Substitutions in a nanobody modelled against a HypC/HybG/HupF chaperone

The target was a HypC/HybG/HupF family hydrogenase formation chaperone from Gemmatimonadales.

Target sequence: MTAPRCGDTADGQCALCRDEAVAARVVTIDSGGGTAEVVIEGQVAIIALDLVEAVGTGDTVLVHQGFAIQRVERS

Starting nanobody, numbered sequentially along its chain: QVQLVETGGGLVQPGGSLRLSCTASGFIGSINGETWYRQAPGKQRELVAVIFTDIDEPNYTDSVRGRFTISRDNTKNMVYLQMNSLKPEDTAVYYCNVNGTSSWGQGTQVTVSS

A model of the two together, with the target as the first chain:
Amino acid sequence: MTAPRCGDTADGQCALCRDEAVAARVVTIDSGGGTAEVVIEGQVAIIALDLVEAVGTGDTVLVHQGFAIQRVERS
Amino acid sequence: QVQLVETGGGLVQPGGSLRLSCTASGFIGSINGETWYRQAPGKQRELVAVIFTDIDEPNYTDSVRGRFTISRDNTKNMVYLQMNSLKPEDTAVYYCNVNGTSSWGQGTQVTVSS
Repeated sequence: MTAPRCGDTADGQCALCRDEAVAARVVTIDSGGGTAEVVIEGQVAIIALDLVEAVGTGDTVLVHQGFAIQRVERS
Repeated sequence: QVQLVETGGGLVQPGGSLRLSCTASGFIGSINGETWYRQAPGKQRELVAVIFTDIDEPNYTDSVRGRFTISRDNTKNMVYLQMNSLKPEDTAVYYCNVNGTSSWGQGTQVTVSS
């Protein structure tokens, strides 16, 4: 799977290319379990799940460079 | 054990409107997110809209933003998709889903044709 690219946009606000992790809400998990559709900063995106476990619809994950790096506990 | 029933599809002219309904029954546990997907002939099923139940905040794919509205009836476990300004490219079978379950309903056909 090719990681999403940042830097081709003029606005400089690509959530997937930030130096910091960005919160995203999980919409659905691919049947193979390796990717998810998420909502991140009001946009739908596909991210990799290789680094996290036990993610489901409605969960919040921290995303860095197109990868979920941590599942956030719901409060 | 989840049962999903989609209704409200039909044949409409470009620029027309339809309202889809989804009834979910037999669900055990908390509902965290409700979605609409669509699948056109020869294409993969694609996300159209999602609403997360904790804050009732809708989100949409870009191709429908501003034209479609997802909403919930909290008292009846129903979810709706209001589709306005329909275009021929919106022609597809529409499916609702709850929590990303692998159980799917029959879907409802939407055909936008002049």

All structures and binding outcomes here are predictions from computer models of the complex, not measurements.

The first trial changed G to R at position 33, in CDR1, and V to K at position 50, in CDR2, and scored far below the starting design. No reliable binding arrangement emerged. The binder's G33 had grazed target T57, and its V50 had packed on target V27. Long, charged side chains probably suited this partly nonpolar surface poorly.

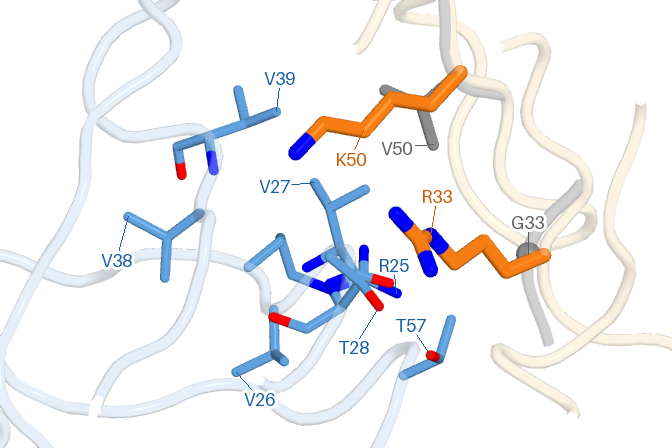
Positions 33 (G to R) and 50 (V to K) overlaid on the earlier pose near target V27 and T57, with old side chains gray, new ones orange and target residues blue. These views use one predicted model apiece and draw its polar contacts as dashes; a bond that most other predictions lack is treated as absent in the text.

The second trial, N to L at position 32 and D to E at position 54, also fell far below the start, with no dependable fit. The binder's N32 had hydrogen-bonded to the backbone of target T57, which a leucine side chain cannot do. Its D54 had formed a salt bridge with target R25, and glutamate kept that charge but lengthened the reach. Either change could have been responsible.

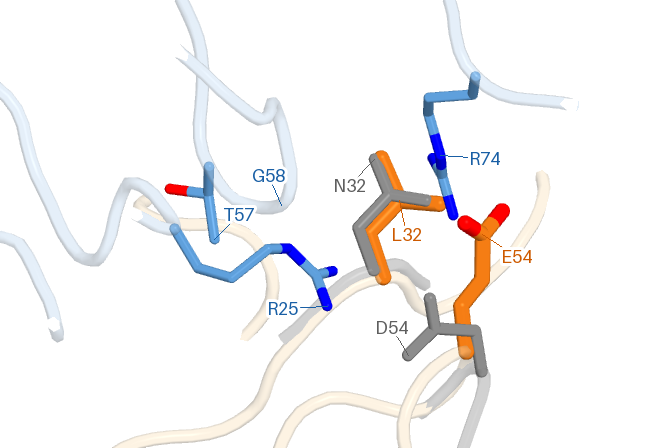
Positions 32 (N to L) and 54 (D to E) overlaid on the earlier pose near target R25 and T57.

With F to Y at position 52 and D to P at position 54, the third trial scored far below the start and could not be placed with confidence. The binder's F52 had lain against target R25, V26, V27, V39 and G58, a largely nonpolar bed where an added hydroxyl might lack a partner. Proline may also have distorted CDR2.

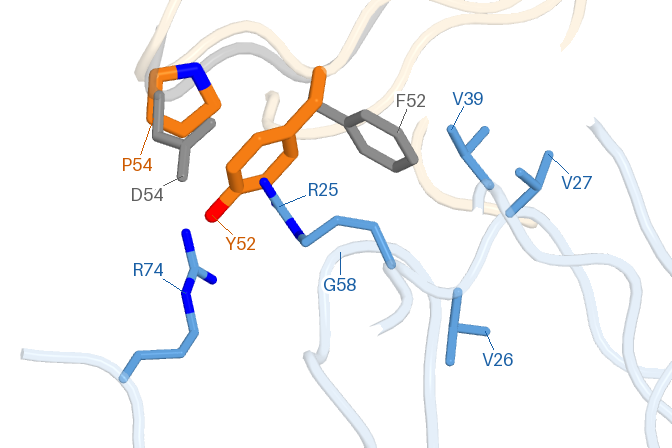
Positions 52 (F to Y) and 54 (D to P) overlaid on the earlier pose near target R25, V27 and V39.

The fourth trial combined G to V at position 33, I to Y at position 55 and P to E at position 58. It scored above the start and became the best design so far. Where glycine had offered almost nothing, the binder's V33 packed on target V27 and T57, plausibly covering more nonpolar surface. Neither of the other new residues made steady contact. Elsewhere, the binder's E57 gained a salt bridge with target R25, while its N32 lost the backbone hydrogen bond.

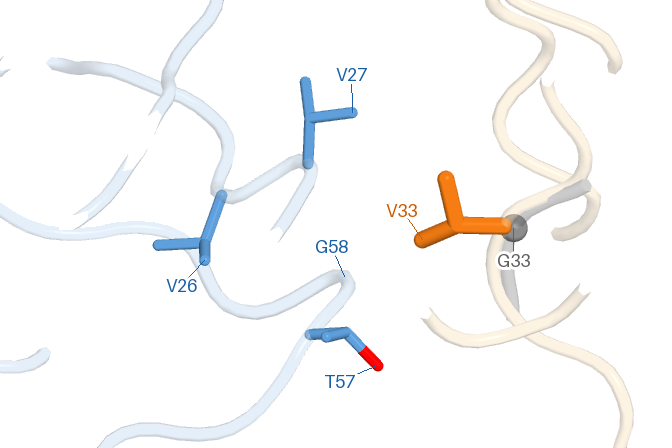
Position 33 (G to V) with target V27 and T57.

In the fifth trial, T to I at position 35 and N to Y at position 59 together scored above the best design so far, and both were kept. The binder's I35 packed on target V27, which threonine had only brushed. Its Y59 gave up asparagine's hydrogen bond to the backbone of target G42 but extended the packing from V39 and G42 to Q43 and V44. The broader nonpolar contact may have outweighed some packing lost by binder L47 and F52. The binder's N32 also recovered its hydrogen bond.

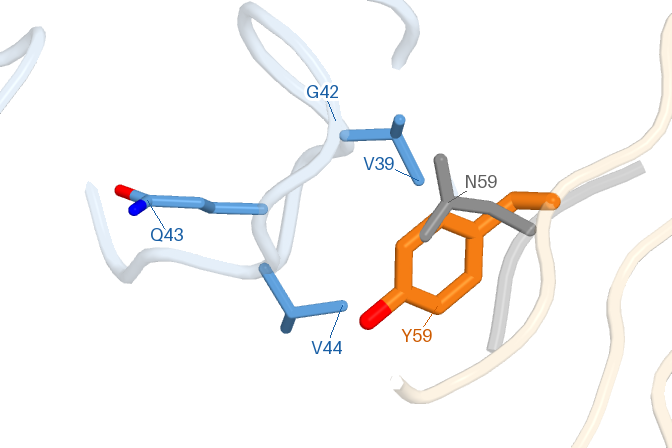
Position 59 (N to Y) with target V39, G42, Q43 and V44.

The sixth trial made Y to I at position 55, E to R at position 57 and Y to N at position 59, and scored far below the best design so far. Its placement was uncertain. Besides removing two aromatic rings, it put a positive charge where the binder's E57 had paired with target R25, making repulsion a plausible cause.

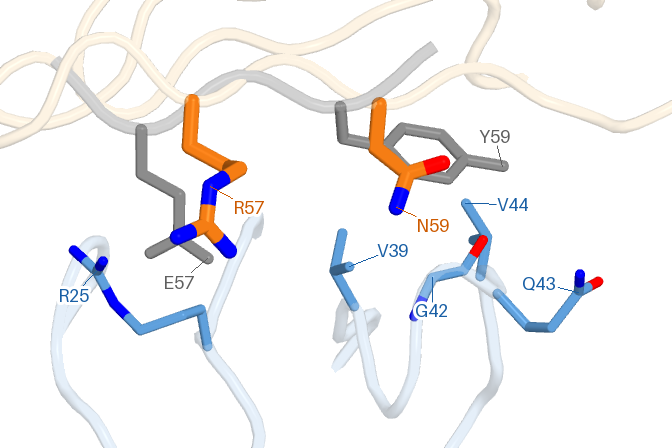
Positions 59 (Y to N) and 57 (E to R) with target R25, V39 and V44.

The seventh trial, V to L at position 50 and F to V at position 52, likewise scored far below, without a convincing complex. Both binder residues had packed on target V27. Since the replacements were still hydrophobic, shape was the likelier problem: leucine may have crowded the site, and valine could hardly span the ring's contacts.

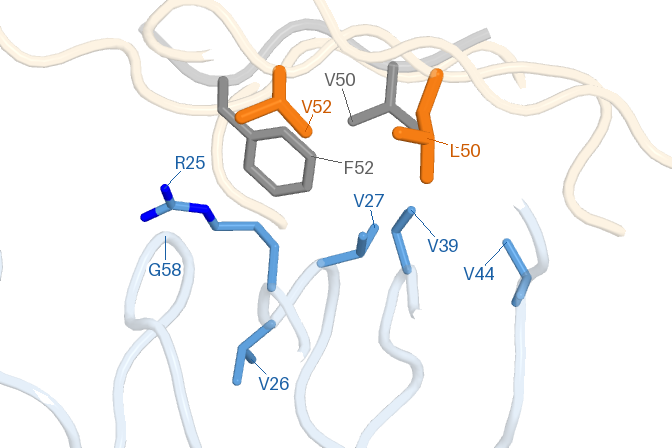
Positions 52 (F to V) and 50 (V to L) with target R25, V27 and V39.

For the eighth trial, S to D at position 30 accompanied Y to I at position 55 and Y to N at position 59. It scored about level with the best design so far and was not adopted. The binder's D30 and I55 made no steady contact, and its N59 reached only target V39 and G42. New hydrogen bonds, from binder Y37 to target E37 and from binder R65 to the backbone of target G42, may have compensated. Both tyrosines thus appeared dispensable here, which pointed to the charge reversal as the trouble in the sixth trial.

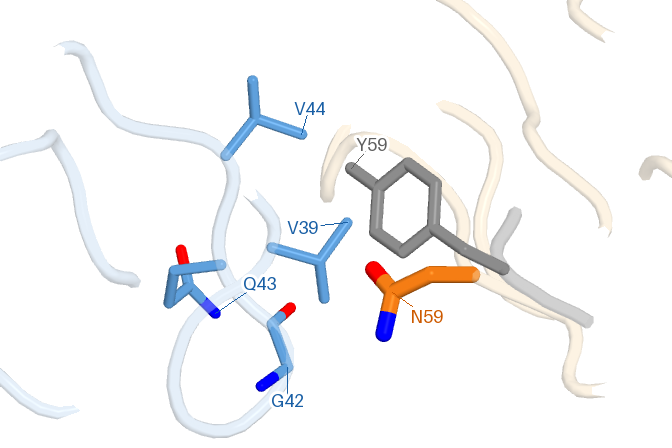
Position 59 (Y to N) with target V39, G42, Q43 and V44.

The ninth trial brought V to T at position 33, F to W at position 52 and E to D at position 57, and scored below the best design so far. The binder's T33 and W52 hydrogen-bonded to the backbone of target G58 and V26, respectively, and its D57 formed salt bridges with target R25 and R74. However, position 33 no longer packed on target T57, nor position 52 on target G58. The new polar bonds may not have repaid the lost packing and the cost of shedding water.

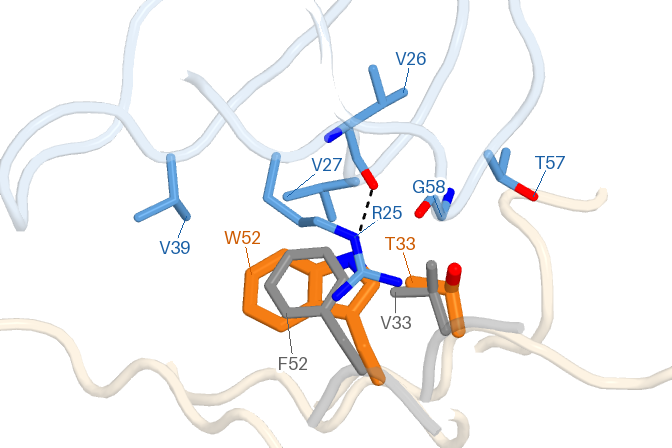
Positions 52 (F to W) and 33 (V to T) with target V26, V27, T57 and G58.

Substituting V to H at position 50, Y to W at position 59 and N to T at position 99, the tenth trial scored far below the best design so far. No credible fit was found. Histidine put a larger, polar ring against target V27, and tryptophan added bulk beside target V39 and V44, so crowding was possible at either site. The binder's N99, in CDR3, had only skimmed target T57.

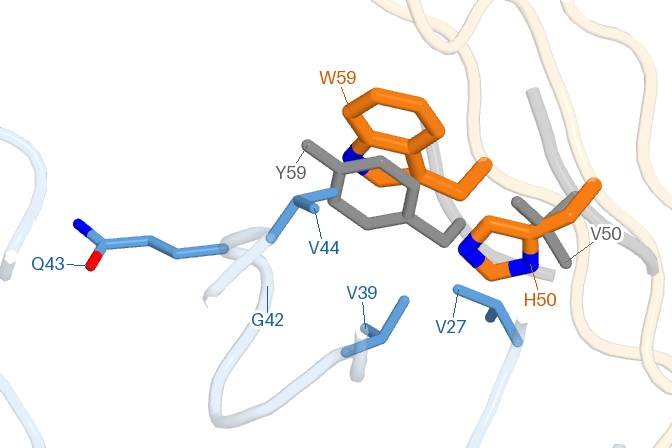
Positions 59 (Y to W) and 50 (V to H) with target V27, V39 and V44.

The eleventh trial, V to L at position 33 and F to L at position 52, also scored far below and left the binder's position unresolved. Both residues had covered target V27. Leucine is longer than valine and lacks phenylalanine's flat face, again suggesting that hydrophobicity alone was not enough.

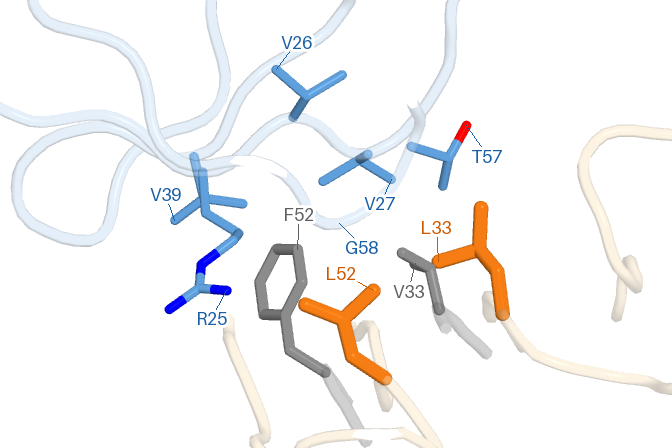
Positions 52 (F to L) and 33 (V to L) with target V27, V39 and T57.

In the twelfth trial, V to S at position 33 and Y to N at position 59 scored far below the best design so far, with no trustworthy complex. Asparagine had been tolerated in the eighth trial, so suspicion fell on serine, which put a hydroxyl where valine had packed on target V27 and T57. The two reductions in packing may also have compounded each other.

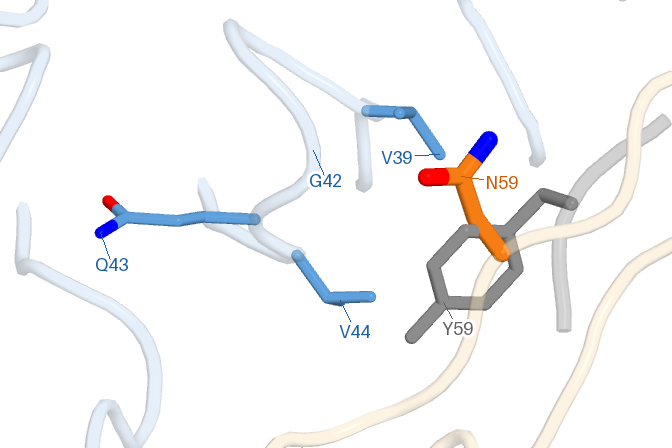
Position 59 (Y to N) with target V39, G42, Q43 and V44.

The thirteenth trial paired D to Y at position 54 with N to D at position 99. It scored above the best design so far and replaced it. Position 54 traded its salt bridge with target R25 for packing on target R74 and a hydrogen bond to the backbone of target S75. The binder's D99 hydrogen-bonded to target T57, although its N32 lost the bond to that residue's backbone. Target R25 stayed paired with binder E57 and gained packing from binder Y55, which may explain why the aspartate could be spared.

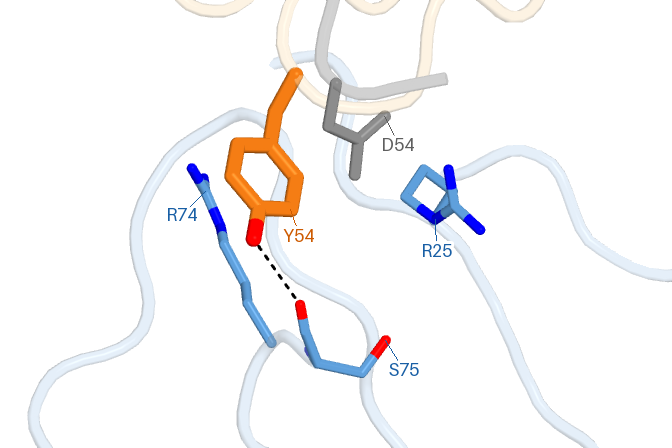
Position 54 (D to Y) with target R25, R74 and S75.

The fourteenth trial introduced S to D at position 30, T to V at position 53 and D to N at position 56. It scored above the best design so far, and all three substitutions were carried forward. None of these positions touched the target steadily before or after, so the contacts did not explain the gain.

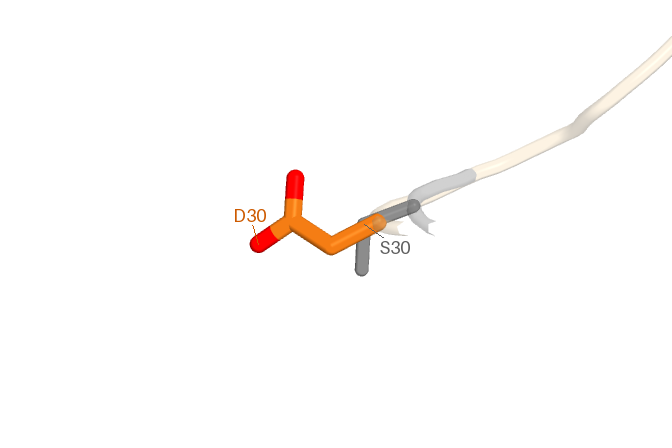
Position 30 (S to D), with no target residue near enough to draw.

With Y to A at position 55 and E to R at position 57, the fifteenth trial scored far below the best design so far and yielded no reliable arrangement. The binder's Y55 had by then packed on target R25 and hydrogen-bonded to target T60. Alanine could replace neither contact, and arginine again put like charges together where there had been a salt bridge.

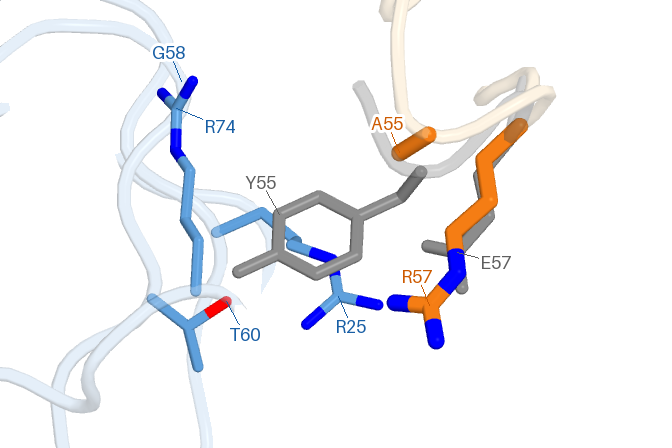
Positions 55 (Y to A) and 57 (E to R) overlaid on the earlier pose near target R25 and T60.

The sixteenth trial changed F to I at position 52, D to L at position 99 and G to A at position 100. It too scored far below, and its fit was undetermined. The binder lost both the ring lying on target R25, V27 and V39 and the carboxylate bonded to target T57, and either might have mattered. Its G100 had made only glancing contact with target T28.

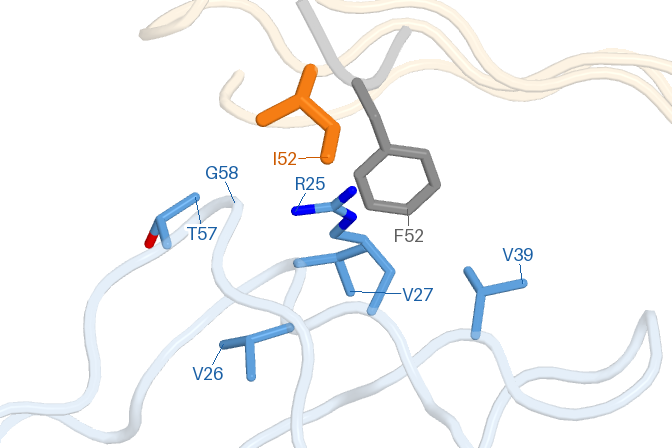
Position 52 (F to I) with target R25, V27 and V39.

The best design overall came from the fourteenth trial. It scored far above the start, with a confidently predicted interface.

Final sequence: QVQLVETGGGLVQPGGSLRLSCTASGFIGDINVEIWYRQAPGKQRELVAVIFVYYNEEYYTDSVRGRFTISRDNTKNMVYLQMNSLKPEDTAVYYCNVDGTSSWGQGTQVTVSS

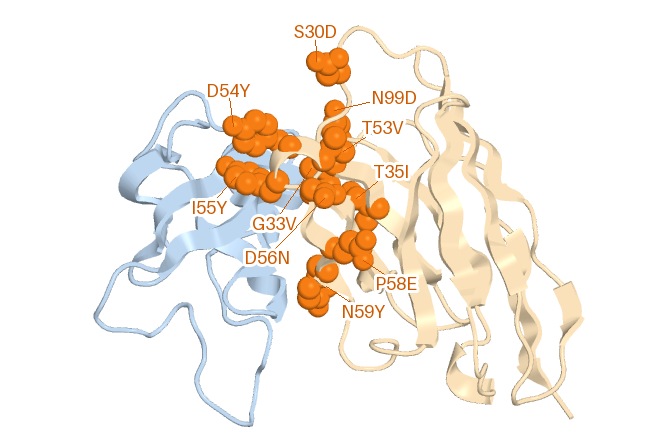
The final complex, with the target pale blue, the binder pale orange and side chains that differ from the start shown as orange spheres.

The predictions favored a close-fitting nonpolar cover for target V27 and V39, made of binder V33, I35, V50 and F52. Every variant that replaced V50 or F52, or exchanged V33 for another residue, scored below its parent, though no substitution was tested alone. Tyrosine at binder position 59 extended this cover toward target V44, but asparagine could also serve.

Around that core, the models favored an acidic residue at binder position 57 facing target R25, tyrosines at binder positions 54 and 55 lying on target R74 and R25, and a hydrogen-bond acceptor at binder position 99 for target T57. They argued against a positive charge opposite R25, polar or oversized side chains over V27, and giving up snug packing for extra hydrogen bonds.